A surface that mixes greasy and charged side chains poses a double problem: a binder must cover the nonpolar patches without stranding the charges beside them. The target here, an ACT domain-containing protein from Bacillaceae, presents such a surface, largely on strands and loops. All structures are computed, and every effect on binding is a prediction from a model's assessment of the interface, not a measurement.

Target sequence: MPNQLQYSLKTQFSFCVSDKKLSCILSEIANQGININGYEQSVFPTKRNFNMVRLVPGTTESQTKDDYYTVIAILRDFGVCFNQKKVIQILDLPAGVPGQINTIFGALWCKVDVFSIYIGENDSLYLDVSDNHKAICKLSQDPIKQCPKNC

Starting design, a 78-residue minibinder: DSSSKVEVWVGKDDEDDSLEIFLKFSDGNKVEVPISNLKEFLKSSDDDDFTESLIKLLKKELKDLDPKVILKILKMLQ

Computed backbone of the complex, before any changes:
């Protein structure tokens, strides 16, 4: 049985906010019953208490119109500047098998820009890359080939 | 598309009247454009609106920036 990449394209919201405003936004998302399946937060390089956030609303199985439009409305109500981007959700990674991130990053780093890899619910991985189509093509090869490296 | 090769982040902080623009380019370069005292920045410009003042600043700080990236920043500010 051939190994075939299981993936979905999901809308990621990315934005910068203060700690206080971020807490208010996350509270409102929860209050409206919206699941967050993928989440990455880091500190802005030169501004304390300011956060860079990647957020994928919905569940592992689906991102509904309600998930999408509710998050838009919340971010707009808080006056947040945000970007929307389709990111690759990698699904059905084998549980307990090491080397999944090695395989994914190793195939991509010489072919596309890899802006972020973050873990989602149910051991899914999210890939924020410069070229979704090229990344999917590389990850769909059998076997998946690593970029040349000298360790 | 050169706009897909740059990661754009824009953050407004209403409490201290500041704006942060952060760009990461495909060659690994990172550029941050902080604007403190955003209201005062608009008063000190020769332009008639915020958009013209911001474009002038971005062109000064980010020589030969792709117009598509500037447009993306402006759309994120709306």
């Amino acid at each position: 049985m051939p190994n075939q990449l299981q993936y979905s394209l999901k809308t990621q919201f990315s934005f910068c906010v203060s700690d206080k405003k971020l807490s208010c936004i996350l509270s409102e998302i929860a209050n409206q019953g919206i699941n967050i399946n993928g989440y990455e937060q880091s500190v802005f390089p030169t501004k304390r208490n300011f956060n860079m956030v990647r957020l994928v609303p919905g569940t592992t199985e689906s991102q509904t119109k309600d998930d999408y439009y509710t998050v838009i409305a919340i971010l707009r109500d808080f006056g947040v500047c945000f970007n929307q981007k389709k990111v690759i959700q990698i699904l059905d990674l084998p549980a307990g098998v090491p080397g999944q991130i090695n395989t994914i990053f190793g195939a991509l780093w010489c072919k596309v820009d890899v802006f972020s890899i973050y873990i989602g619910e149910n051991d899914s991985l999210y890939l924020d890359v410069s070229d979704n189509h090229k990344a999917i093509c590389k990850l769909s090869q059998d076997p998946i080939k690593q970029c040349p490296k000298n360790c | 598309d050169s706009s897909s090769k740059v990661e754009v982040w824009v953050g407004k902080d209403d409490e201290d009247d500041s704006l942060e623009i952060f760009l990461k380019f495909s060659d690994g370069n990172k550029v941050e454009v902080p604007i403190s005292n955003l209201k005062e920045f608009l008063k000190s410009s020769d332009d008639d609106d915020f958009t013209e003042s911001l474009i002038k600043l971005l062109k000064k700080e980010l020589k030969d920036l792709d117009p598509k990236v500037i447009l993306k920043i402006l759309k994120m500010l709306q």

The binder's first strand lays W9 against the target's S14, F15, C16, M52, V53 and R54. Each trial mutates the incumbent, the best design so far, and is compared with it.

## Trial 1

Q: What follows from S to N at position 4, E to Q at position 7 and E to Q at position 32?

A: The trio is predicted to destabilize the complex greatly, and no reliable pose emerges. Binder E7 had formed a salt bridge with target R54, E32 had hydrogen-bonded to target T46, and S4 had made little contact. Glutamine lacks glutamate's charge, so losing the bridge is a plausible cause, though not an isolated one.

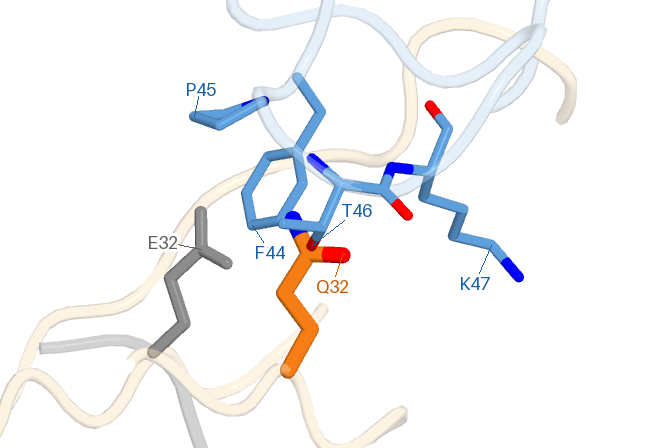
E to Q at position 32, overlaid on the earlier pose near target P45 and T46, with the old side chain gray, the new one orange and the target's residues blue. The close-ups each come from a single predicted structure, whose polar contacts are dashed; the description keeps to bonds found in a majority of the models.

## Trial 2

Q: How does the binder fare with V to Y at position 10, K to R at position 12 and E to A at position 20?

A: Strong destabilization is predicted, again without a trustworthy pose. Binder V10 had rested on target C81, K12 had grazed it, and E20 had met target F44 and K47. Tyrosine may be too bulky beside C81, but any of the three could be responsible.

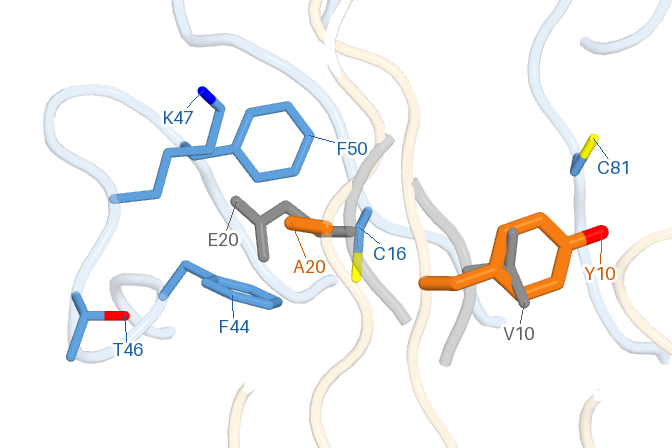
V to Y at position 10 and E to A at position 20, with target F44, K47 and C81.

## Trial 3

Q: What does K to R at position 5 do?

A: It is predicted to stabilize the complex, and the variant becomes the incumbent. The loop lysine only brushed target D113 and F115, whereas arginine forms a salt bridge with D113. Its broad guanidinium group probably reaches the carboxylate more easily.

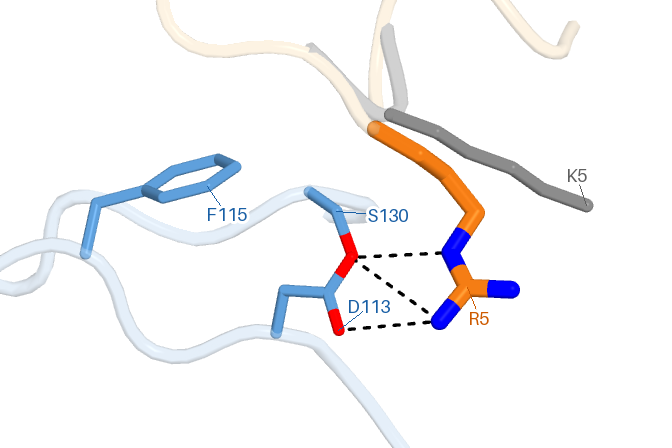
K to R at position 5, with target D113, F115 and S130.

## Trial 4

Q: What about D to E at position 13, F to L at position 22 and M to A at position 76?

A: Together they are predicted to destabilize the complex, so they are dropped. Binder E13 still touches target K47 but loses aspartate's salt bridge to it and the contact with F50. L22 keeps phenylalanine's partners. A76 gives up methionine's packing on target F82 and N83, and new backbone hydrogen bonds to those residues apparently fail to compensate.

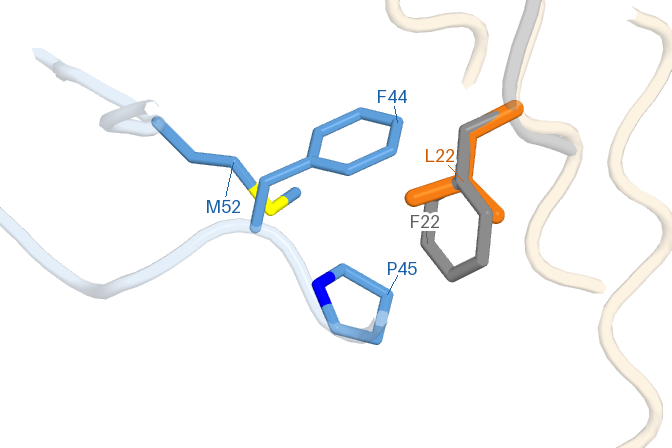
F to L at position 22, with target F44, P45 and M52.

## Trial 5

Q: Does F to Y at position 22, in the second strand, matter?

A: Predicted stability is about the same, and F22 stays. Both rings lie against target F44, P45 and M52, so the hydroxyl seems to add little.

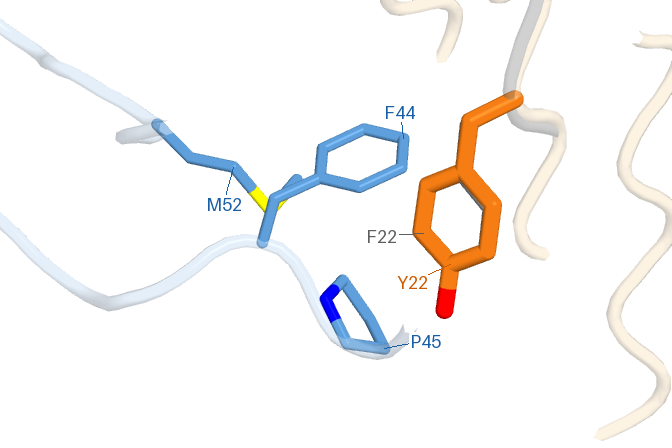
F to Y at position 22, with target F44, P45 and M52.

## Trial 6

Q: What comes of G to V at position 11, K to P at position 63 and Q to N at position 78?

A: This set is predicted to stabilize the complex and is carried forward. Glycine left the first strand barely reaching target C16 and F50, while valine, which suits strands, packs against both and F44. Nearby, binder E20 trades target K47 and F50 for a hydrogen bond to T46, and W9 loses target C16. Positions 63 and 78 make no lasting contact, so V11 is the likeliest contributor, though untested alone.

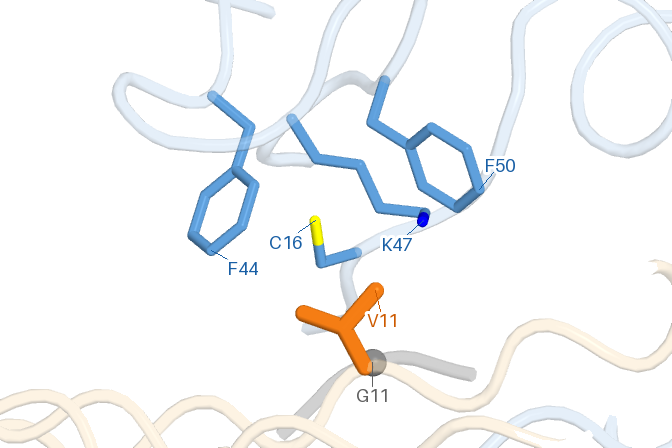
G to V at position 11, with target C16, F44 and F50.

## Trial 7

Q: What is the effect of P to E at position 67, in the third helix?

A: The prediction hardly moves, and the incumbent stands. Neither residue steadily touches the target.

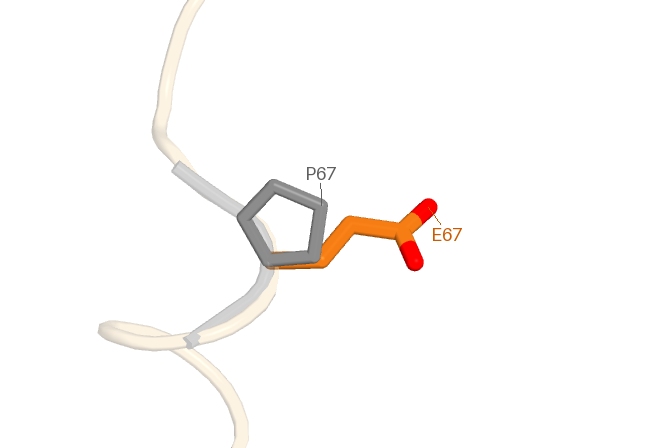
P to E at position 67, with no target residue close enough to draw.

## Trial 8

Q: How do S to H at position 4, R to N at position 5 and E to L at position 32 play out?

A: They are predicted to destabilize the complex and are not kept. Binder H4 lacks serine's hydrogen bond to the backbone of target S130, and short, neutral N5 loses the bridge to target D113. L32 still packs on target T46. Given trial 3, the lost bridge is a reasonable suspect.

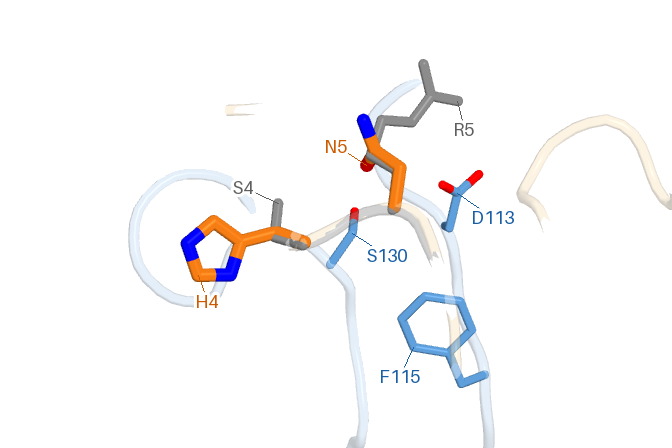
R to N at position 5 and S to H at position 4, with target D113, F115 and S130.

## Trial 9

Q: What happens with S to A at position 3, L to V at position 42 and L to I at position 54?

A: The model predicts a more stable complex, making this the incumbent. These loop and helix positions have no steady target partner before or after, and binder K12 loses its packing on target C81. The contacts do not explain the gain.

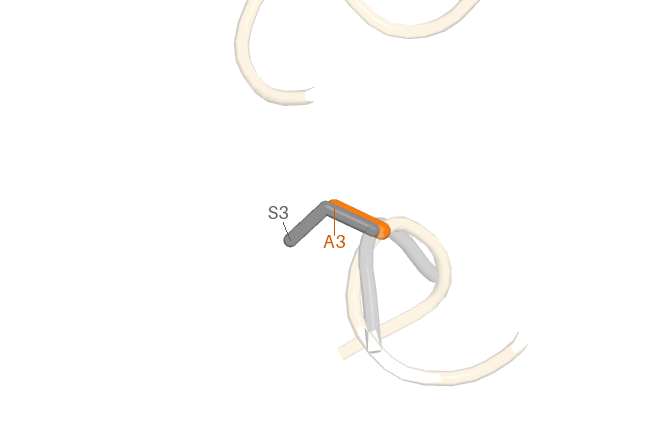
S to A at position 3, with no target residue close enough to draw.

## Trial 10

Q: What results from E to N at position 20, F to M at position 22 and E to D at position 32?

A: Little change in stability is predicted, so the incumbent remains. The shorter N20 and D32 both let go of target T46, and M22 keeps target F44 but not P45. Contacts along this target loop appear partly dispensable.

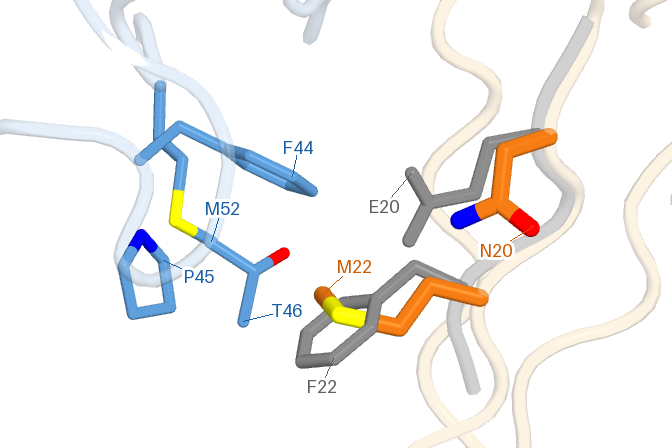
F to M at position 22 and E to N at position 20, with target F44, P45 and T46.

## Trial 11

Q: And T to K at position 51, in the second helix?

A: The complex is predicted to be about as stable as before, and T51 stays. Neither side chain engages the target.

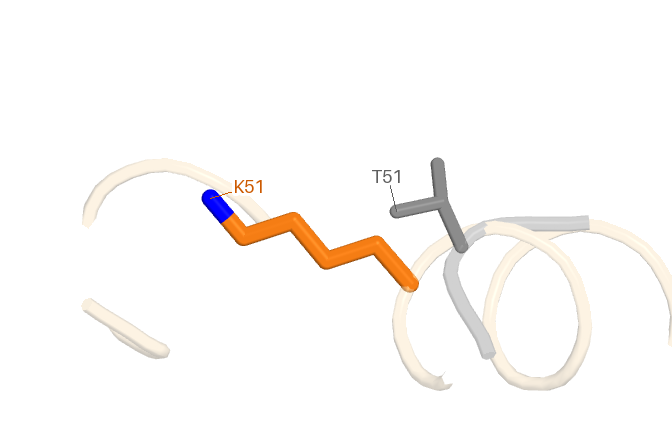
T to K at position 51, with no target residue close enough to draw.

## Trial 12

Q: What do V to M at position 11, E to G at position 20 and S to P at position 26 bring?

A: They are predicted to be roughly neutral and are left behind. Binder M11 keeps valine's partners and adds target K47, G20 abandons target F44 and T46, and position 26 still only skims target D113. Position 11 seems to accept more than one hydrophobic shape.

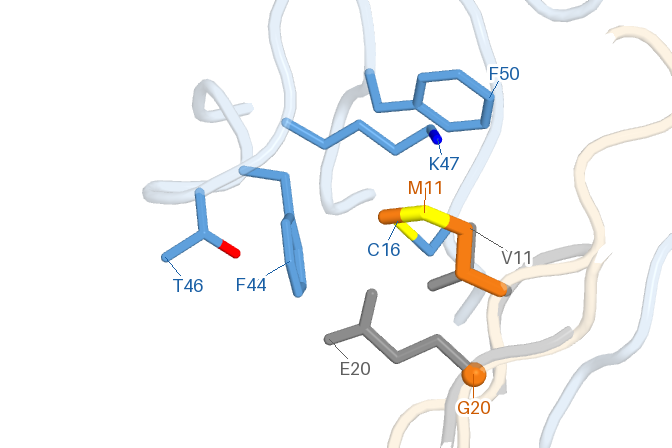
V to M at position 11 and E to G at position 20, with target C16, F44, T46 and F50.

## Trial 13

Q: How do E to I at position 20, F to W at position 22 and D to P at position 46 compare?

A: The combination is predicted to stabilize the complex and takes over as incumbent. Binder W22 covers target F44, P45 and M52, the last of which phenylalanine had stopped reaching. I20 makes only glancing contact, but binder E32 now hydrogen-bonds to target T46 in place of E20, and K12 regains target C81. P46 is off the interface. The larger ring may fill the patch better, but its share cannot be separated.

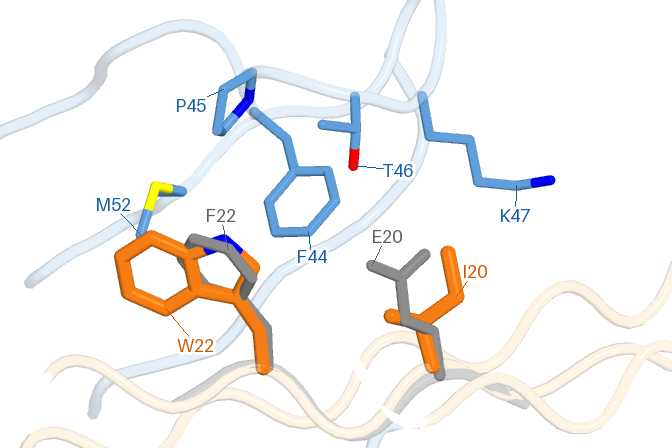
F to W at position 22 and E to I at position 20, with target F44, P45 and M52.

## Trial 14

Q: What follows from E to R at position 7, K to I at position 12 and E to D at position 32?

A: A large destabilization is predicted, with no dependable pose, and the incumbent holds. Arginine would put a positive charge where E7 paired with target R54. D32 was tolerated in trial 10, so suspicion falls on that reversal or on removing K12 from beside target C81.

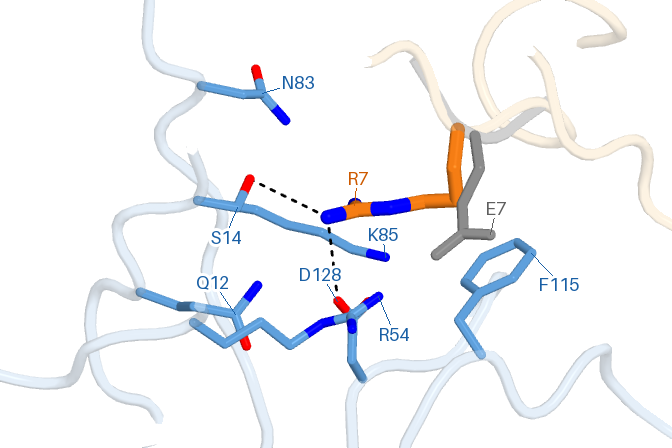
E to R at position 7, with target R54, F115 and D128.

## Trial 15

Q: What about S to D at position 4, D to E at position 16 and K to V at position 30?

A: Predicted stability is essentially unchanged, and none is kept. Binder D4 loses the hydrogen bond to target S130, suggesting that it is not essential. E16 preserves the salt bridge to target K47, and position 30 has no steady partner.

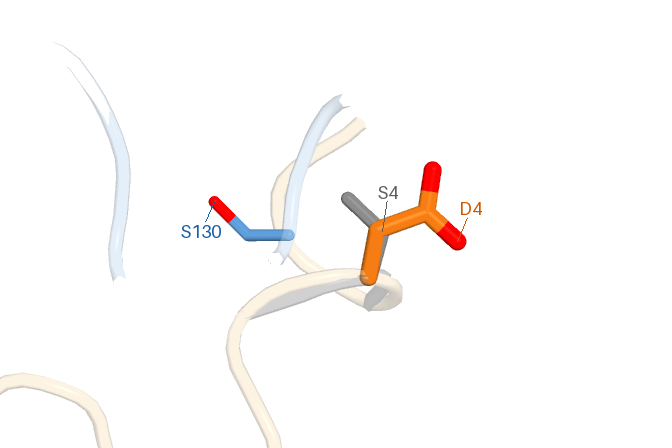
S to D at position 4, with target S130.

## Trial 16

Q: Do V to I at position 10, D to E at position 16 and K to D at position 56 shift anything?

A: No real shift is predicted, so the incumbent stays. Binder I10 sits on target C81 as valine did, E16 again pairs with target K47, and position 56 stays off the interface.

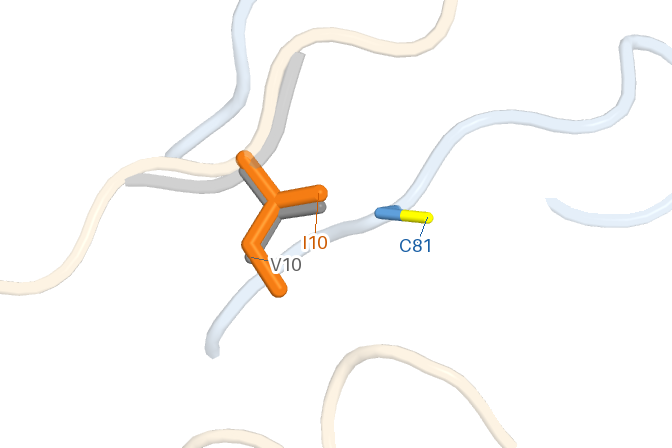
V to I at position 10, with target C81.

## Trial 17

Q: What does V to I at position 10 do alone?

A: It is predicted neither to stabilize nor to destabilize the complex appreciably, and V10 remains. Packing on target C81 persists, while binder W9 picks up target C16 and V11 picks up K47. Extra contacts need not improve a prediction.

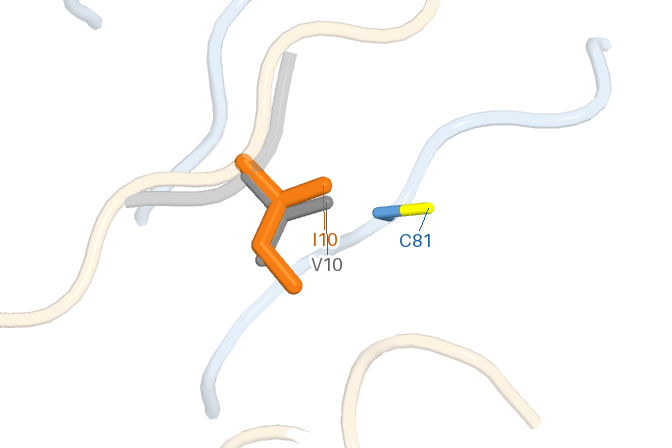
V to I at position 10, with target C81.

## Trial 18

Q: What comes of S to V at position 4, V to G at position 11 and K to Y at position 12?

A: The set is predicted to destabilize the complex sharply and is discarded. Binder V4 loses target S130, G11 gives up valine's packing on target C16, F44 and F50, and Y12 only grazes target C81. Emptying position 11 probably contributes, consistent with trial 6, though the other mutations may too.

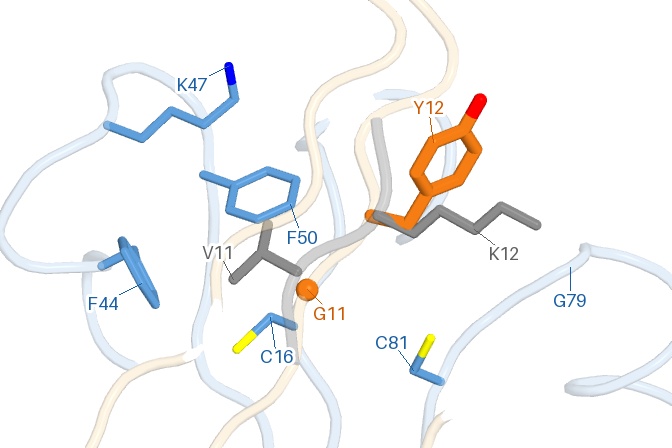
V to G at position 11 and K to Y at position 12, with target C16, F44, F50 and C81.

## The overall best

The design from trial 13, which also carries the mutations of trials 3, 6 and 9, is predicted to form a far more stable complex than the start, with a confidently modelled interface.

Final design: DSASRVEVWVVKDDEDDSLIIWLKFSDGNKVEVPISNLKEFVKSSPDDDFTESIIKLLKKELPDLDPKVILKILKMLN

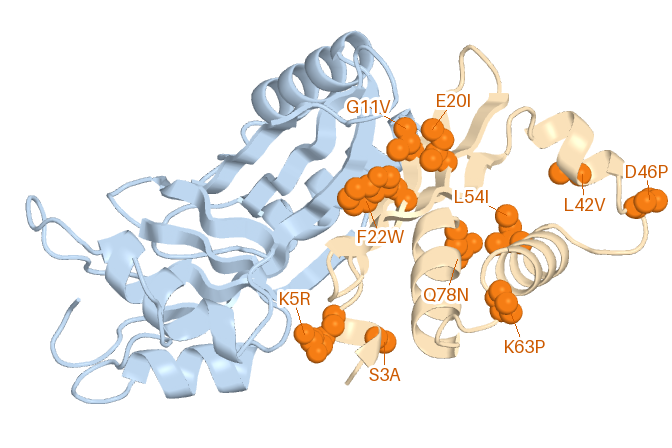
The final complex, with the target pale blue, the binder pale orange and side chains that differ from the start as orange spheres.

## What this target wants

The predictions favor a hydrophobic first strand flanked by complementary charges. Binder W9 lies at its center, though it is never varied. Valine or isoleucine at position 10 suits target C81, and valine or methionine at 11 covers target C16, F44 and F50. The best design adds tryptophan at 22 over target F44, P45 and M52, and keeps M76 on target F82 and N83.

Among charges, the predictions favor arginine at 5 for target D113, the only gain traced to a single mutation. They also favor glutamate at 7 for target R54, with aspartate at 13 and either acid at 16 for target K47. Positions 4, 20 and 32 look more forgiving.

They argue against neutralizing or reversing E7, returning position 11 to glycine, or replacing K12. Each of these appears in variants predicted to be far less stable, although always alongside other mutations.